The target is the sulfurtransferase complex subunit TusB from a Candidatus Bathyarchaeota archaeon. A nanobody is modelled against a site made up of a helix, a neighbouring strand and a nearby loop.

Target sequence: MKYLLIVSRILNGDFSKLILKLINECELKIYLVGDGVYNIKMVRIPFFTACRNDLEMRGVKADGLSSEEFYDRLVWDLMEWCDKVVFI

Starting nanobody: QVQLVESGGGLVQPGGSLRLSCAASGFTFSRGDFNWYRQVPGQGLEWVTSIKADGSTEYADSVKGRFTVSRDNPKSTVSLQMNSLKPEDTGVYYCMAITDRDPTVAHWGQGTQVTVSS

The two are predicted to dock like this:
């Protein structure tokens, strides 16, 4: 099962619990939007897709996509890749 | 299909050593980035170490000097040598891979239990 997570807030312990529930049963993609990009540093996420504008506005150093590339990938993953989407 | 299988966990006394292995299949191993995570009882998932495709490594402060991650590309295995084990190292250890083909997807193993107890 393919899960798409769209994260717009800081997850603290919630991220760990969610990953532990999904770890053996699915493929996982994570999109970080807005304040969700702070999770990169707080929980050391090694895999994600993030918008460069959101990263720069918040001083978070990581690789990000332009807004155009970000939304193109997000729409494709929503329409073609995922079986389920979770907004957080 | 990508598969990761961890092994080598067990019960060990404080100060002891264990070597964990992660057997990987279903992708080009030499292009994969690998991570070890652990789930400590009563706590969330904690990053332990990374080894990238280029061989570079990184360690959490709590394990530096005690743990060594390595990869054997011909055998498609990643290993975690854990020395000077402490009760705080108790947990389920997970291997995670990010492949070059789709670097936005994490693939996880099922985990192996490590228990450090006298």
């Amino acid at each position: 099962m393919k899960y798409l997570l769209i994260v717009s807030r800081i997850l603290n312990g919630d991220f760990s619990k969610l990953i532990l529930k999904l770890i053996n049963e699915c493929e996982l993609k994570i999109y970080l939007v807005g304040d969700g990009v702070y999770n990169i540093k707080m929980v050391r996420i090694p895999f994600f897709t993030a918008c460069r504008n959101d990263l720069e506005m918040r001083g978070v150093k990581a690789d990000g996509l332009s807004s155009e590339e970000f939304y193109d990938r997000l729409v494709w993953d929503l329409m073609e890749w995922c079986d389920k989407v979770v907004f957080i | 299909q990508v598969q990761l299988v961890e092994s080598g966990g067990g019960l060990v006394q404080p100060g002891g050593s264990l070597r964990l292995s992660c057997a990987a299949s279903g992708f080009t191993f030499s292009r994969g980035d690998f991570n070890w995570y652990r789930q400590v009882p009563g706590q969330g998932l904690e990053w332990v170490t990374s080894i990238k495709a280029d061989g570079s490594t990184e360690y959490a402060d709590s394990v530096k000097g005690r743990f060594t991650v390595s990869r054997d590309n011909p055998k498609s295995t990643v290993s975690l040598q854990m020395n000077s084990l402490k009760p705080e190292d108790t947990g389920v250890y997970y291997c995670m891979a990010i492949t070059d083909r789709d670097p936005t997807v994490a693939h996880w193993g099922q985990g192996t239990q490590v228990t450090v107890s006298s």

Both chains are numbered sequentially, with no antibody scheme. The nanobody's framework meets target helix residues S16, I19, L20 and I23 and loop residue R44. Its CDR3 covers target P46 and F47 and runs beside the strand from E27 to K29.

All structures and outcomes here come from computation, not from experiment. Each variant is compared with the baseline, the best design up to that point. Mutations are always in the nanobody.

## V105N

In CDR3, V105 rests against target E27, K29 and W81. Is V105N a predicted upgrade over the baseline?

No, it's a predicted downgrade. The variant cannot be placed on the target with confidence, so no contacts are available to explain the loss.

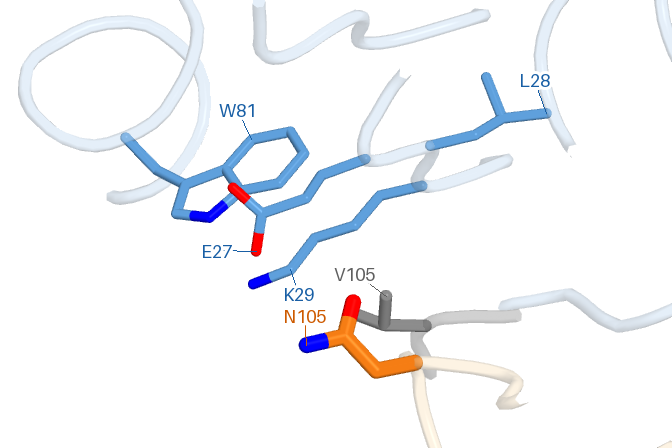
V105N beside target E27, L28, K29 and W81, with the old side chain gray, the new one orange and target residues blue, as in all the close-ups. These views use one predicted model apiece and draw its polar contacts as dashes; the text goes by what most predictions agree on, which may be fewer bonds.

## E58T

E58, in CDR2, forms a salt bridge with target R44. Does E58T make a better or a worse binder?

Neither; predicted binding stays comparable. The shorter, neutral threonine only grazes R44, which suggests the salt bridge adds little. The baseline keeps E58.

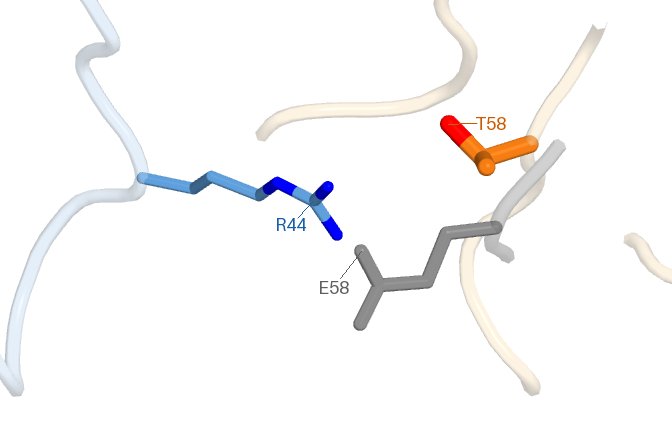
E58T beside target R44.

## V105G

V105G removes the side chain lying against target E27, K29 and W81. Is binding tighter, looser or the same?

Looser, the prediction says, and the pose is uncertain. Glycine probably gives up packing while making the loop more flexible.

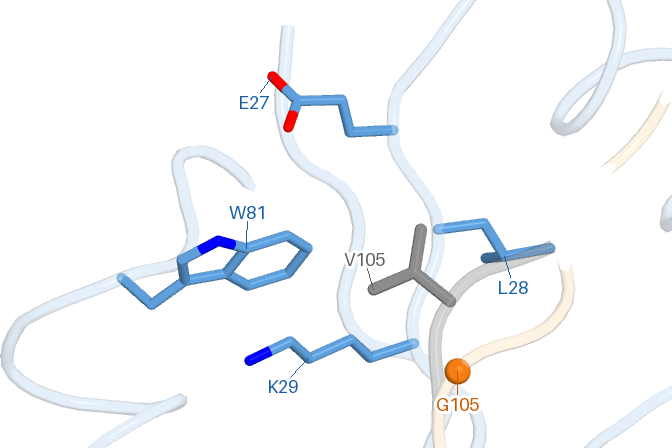
V105G with target E27, L28, K29 and W81.

## I98L

I98, in CDR3, packs against target P46 and F47. Is I98L an upgrade?

Yes, it's a predicted upgrade, and it becomes the baseline. Leucine touches the same residues, so the contacts alone don't explain the gain. Branching farther from the backbone may fit these nonpolar rings better.

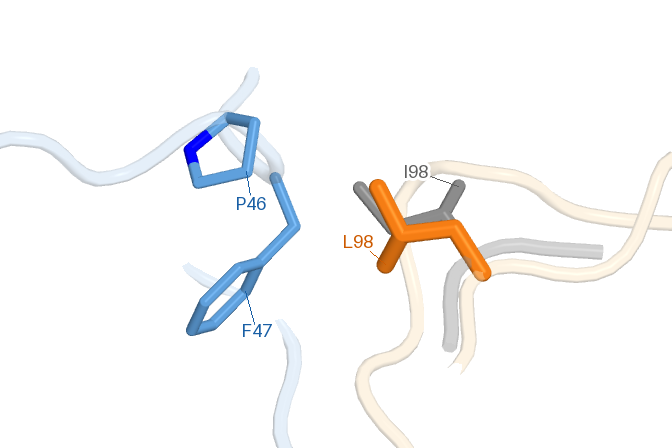
I98L against target P46 and F47.

## A106V

A106, in CDR3, sits against target F47. Does A106V turn this into a better or a worse binder?

A much worse binder, by prediction, with no reliable pose. Valine's branched side chain may need more room than there is beside F47.

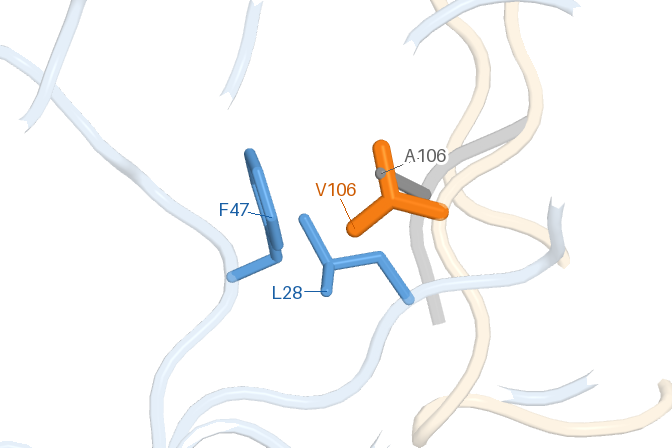
A106V, laid onto the earlier design's pose, with target L28 and F47.

## V105P

In the current baseline, V105 contacts target E27 and K29. What is the verdict on V105P: tighter, looser or the same?

Far looser, as modelled, and the complex is poorly defined. Proline restricts the backbone and lacks an amide hydrogen, which could distort CDR3 where it follows the target strand.

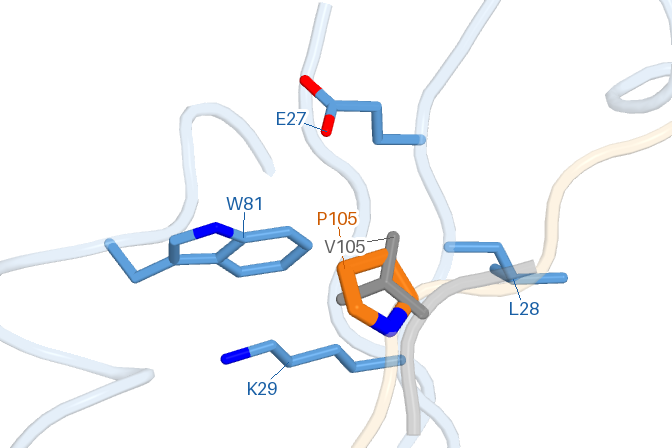
V105P with target E27, L28, K29 and W81.

## L98R

L98 lies on target P46 and F47. Does L98R improve on the baseline?

No, it's a large predicted downgrade. No trustworthy pose emerges, plausibly because a long, charged side chain is costly to bury against a nonpolar patch.

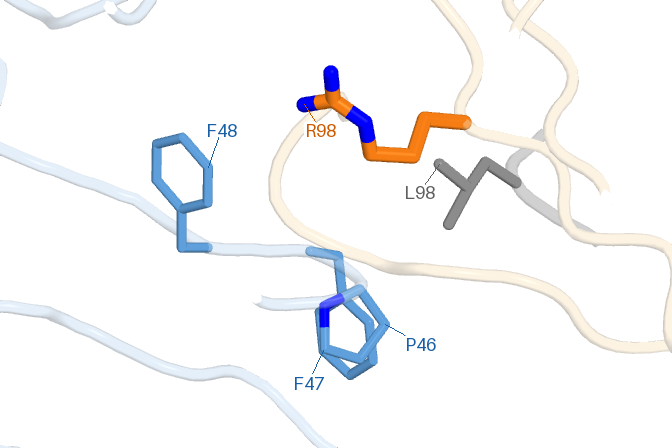
L98R near target P46, F47 and F48.

## T104R

T104, in CDR3, only brushes target L28, K29, F47, F48, T49 and R73. Is the binder better or worse with T104R?

Neither; it is predicted to stay comparable, and T104 remains. The arginine comes close to the like-charged target R73, but the position may be open enough to absorb any repulsion.

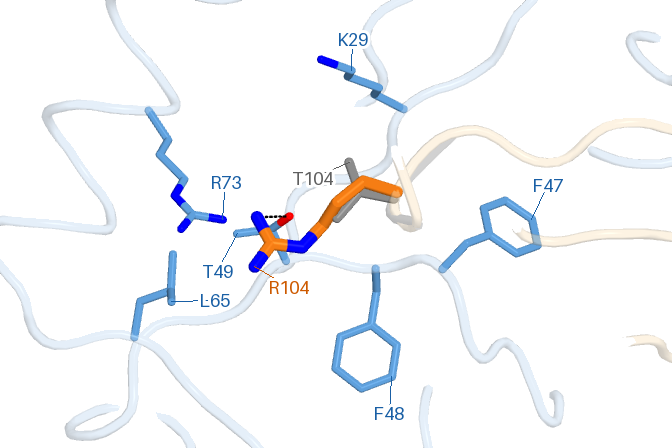
T104R among target K29, F47, F48, T49, L65 and R73.

## L98H

L98H puts an imidazole ring where leucine meets target P46 and F47. Tighter, looser or the same?

Much looser in the prediction, with no dependable pose. Histidine is flat and polar, and likely a poor substitute for leucine's greasy contact.

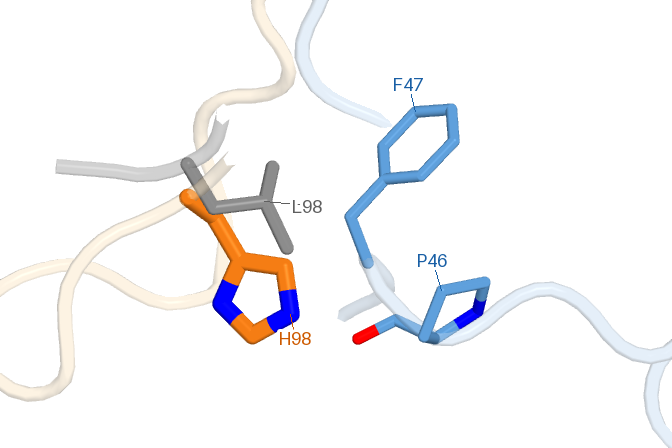
L98H beside target P46 and F47.

## V105N with L98

V105 still packs against target E27 and K29. Is V105N an upgrade on a baseline that carries L98?

Yes, this time it's a predicted upgrade, and it is carried forward. N105 hydrogen-bonds to target E27 and packs against E27, K29 and W81, while nanobody Q110 picks up target E25. An amide plausibly suits these charged neighbours.

The same mutation scores as a loss alongside I98, so its value appears to depend on the rest of CDR3. Leucine may seat the loop differently, though the contacts don't establish that.

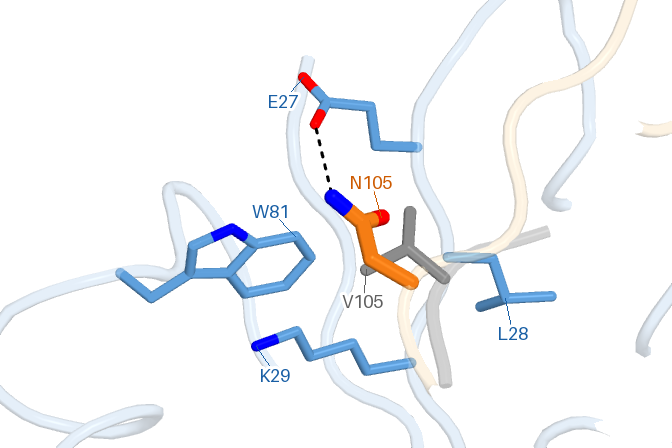
V105N in the L98 background, with target E27, L28, K29 and W81.

## L98T

L98T shortens the side chain covering target P46 and F47 and adds a hydroxyl. Does that make a better or a worse binder?

A far worse one, as computed, and its placement is uncertain. Threonine is probably too small and polar to cover the patch as leucine or isoleucine does.

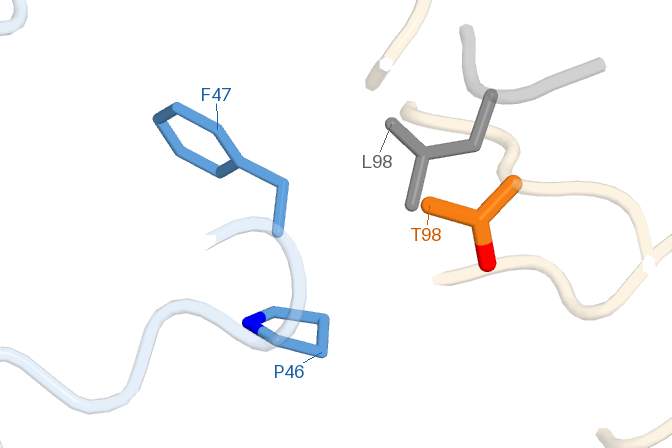
L98T beside target P46 and F47.

## N35V

N35, in CDR1, makes only glancing contact with target P46. Does N35V leave binding tighter, looser or the same?

Looser, according to the model. Valine also just skims P46, and nanobody Q110 loses its contact with target E25. These small changes offer no clear explanation.

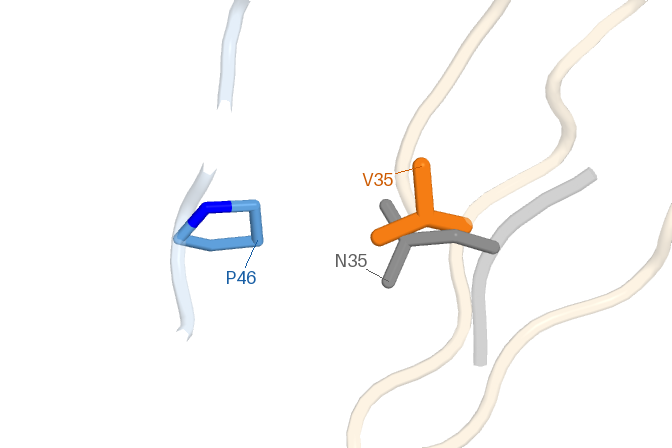
N35V near target P46.

## A106S

A106 now pairs backbone to backbone with target L28 and packs against F47. Is A106S an upgrade?

Yes, a large predicted upgrade, and the new baseline. Serine keeps both interactions and adds a hydrogen bond to the L28 backbone. Its hydroxyl seems small enough to fit while satisfying a polar group on the strand's edge. Elsewhere, nanobody L45 gains a backbone-to-backbone hydrogen bond with target S16, and Q110 lets go of target E25.

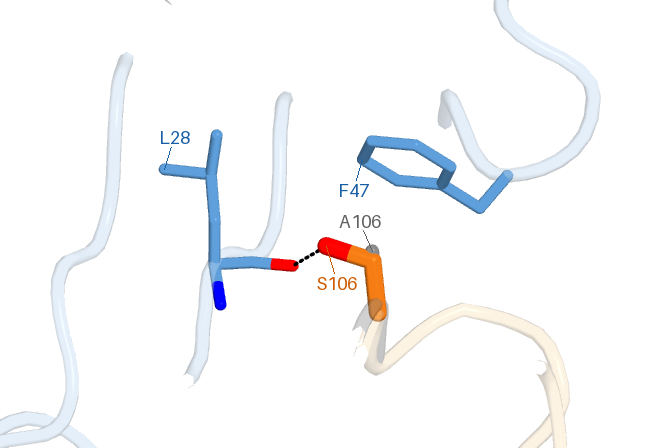
A106S with target L28 and F47.

## S106F

S106 hydrogen-bonds to the backbone of target L28 and touches F47. Is the binder better or worse with S106F?

Far worse, by prediction, with no convincing pose. Phenylalanine removes the hydroxyl, and its ring probably crowds a space where even valine fares badly.

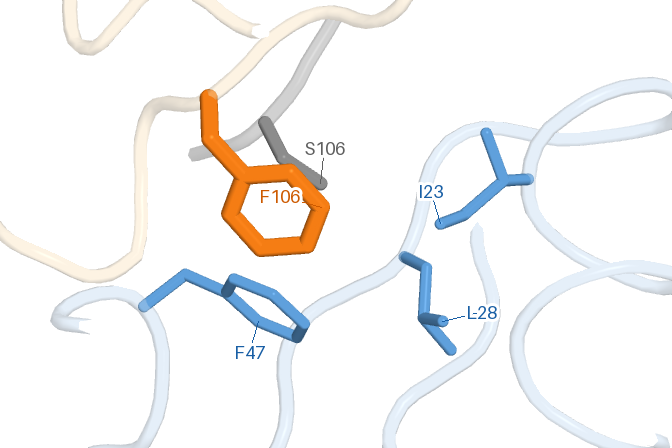
S106F among target I23, L28 and F47.

## S106K

S106K places a lysine where serine meets target L28 and F47. What is the verdict: tighter, looser or the same?

Much looser, the model suggests, and it settles on no clear arrangement. Lysine can donate hydrogen bonds, but its length and charge are likely unwelcome in so confined a spot.

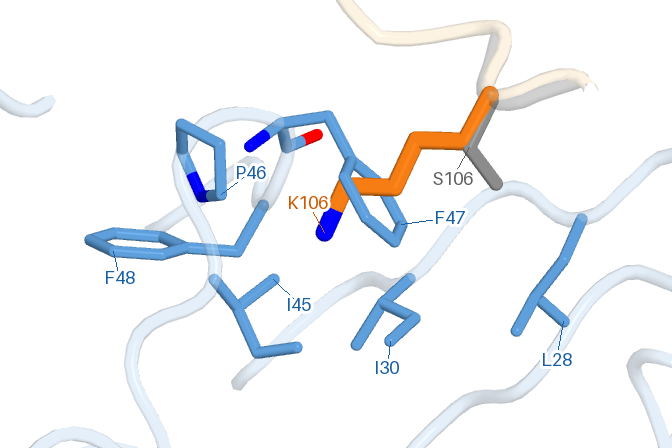
S106K, laid onto the earlier design's pose, with target L28, I30, I45, P46, F47 and F48.

## T104S

T104 lightly touches target L28, K29, F47 and T49. Is T104S an upgrade?

No, it's a predicted sideways move, so T104 stays. Serine makes the same faint contacts, and nanobody Q110 regains target E25 without evident benefit. As with arginine, the side chain here seems to matter little.

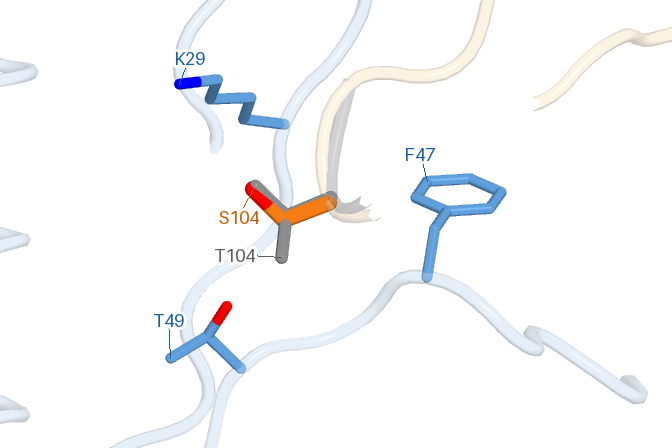
T104S near target K29, F47 and T49.

## H107Y

H107, in CDR3, leans on target E27. Does H107Y give a better or a worse binder?

A much worse binder is predicted, with its position on the target in doubt. Tyrosine may be too large here, or histidine may better complement the acidic E27; the contacts cannot say which.

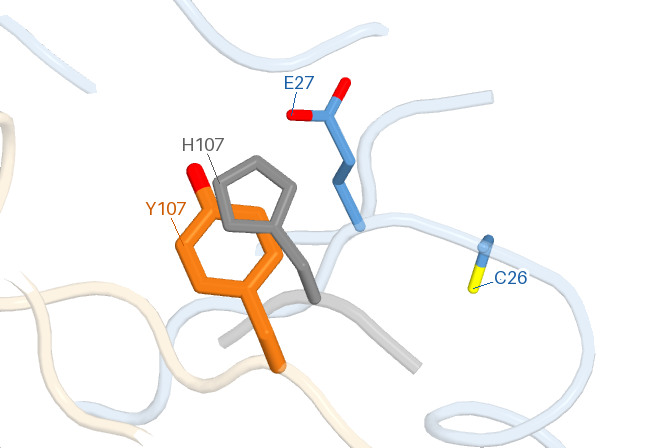
H107Y beside target C26 and E27.

## M96F

M96, in CDR3, packs against target P46 and F47. Is binding tighter, looser or the same with M96F?

Far looser, as predicted, and no firm pose is found. Both residues are hydrophobic, so shape is the likely issue: methionine can bend around the target's rings, whereas phenylalanine is broad and rigid.

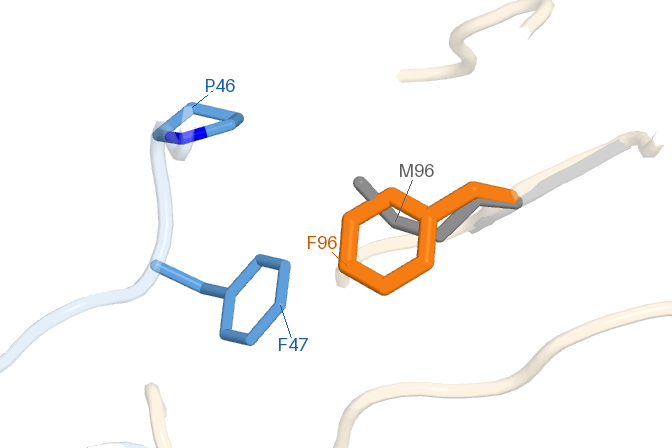
M96F, laid onto the earlier design's pose, with target P46 and F47.

## D102Y

D102, in CDR3, forms a salt bridge with target K29. Is D102Y an upgrade over the baseline?

No, it's a steep predicted downgrade. Tyrosine finds no stable partner. Nanobody T104 now packs against target T49, but the framework loses its hydrogen bonds from Y37 to target R44 and from L45 to target S16, along with Y94's packing on target L20. The whole nanobody seems to shift, perhaps through the lost charge, the added bulk or both.

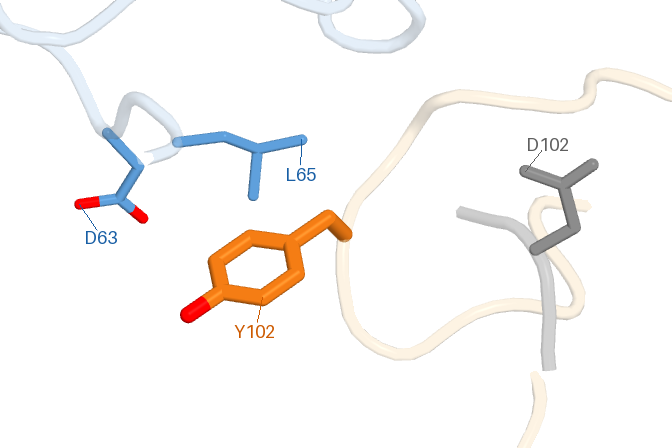
D102Y, with the old binder laid onto the new pose, near target D63 and L65.

## What the target wants

The best design carries I98L/V105N/A106S. It is predicted to bind far better than the starting nanobody, with a confidently modelled interface.

Final sequence: QVQLVESGGGLVQPGGSLRLSCAASGFTFSRGDFNWYRQVPGQGLEWVTSIKADGSTEYADSVKGRFTVSRDNPKSTVSLQMNSLKPEDTGVYYCMALTDRDPTNSHWGQGTQVTVSS

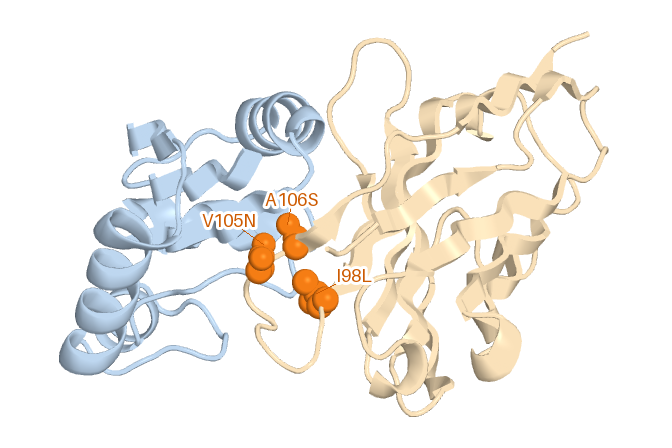
The final complex, with the target pale blue, the nanobody pale orange and the side chains that differ from the start as orange spheres.

Over target P46 and F47, the predictions favor nonpolar, non-aromatic side chains: methionine at nanobody position 96 and leucine at 98. They disfavor phenylalanine at 96 and polar or charged residues at 98.

Along the target strand, they favor a small residue at nanobody position 106, best of all a serine that bonds to the target's L28 backbone. Valine, phenylalanine and lysine are costly there. Asparagine at 105 is preferred for reaching target E27, though only with L98 present, and glycine and proline are to be avoided. H107 beside target E27 and D102 opposite target K29 both fare much better than tyrosine.

The framework supplies the rest of the modelled interface, although these contacts are untested by mutation. Nanobody Q39, L45, Y94 and W108 cover the target helix around L20 and I23, W108 also meets target C26 and F47, and Y37 and W47 hold target R44. Nanobody positions 58 and 104 tolerate the substitutions tried, while N35 is preferred to valine despite its slight contact.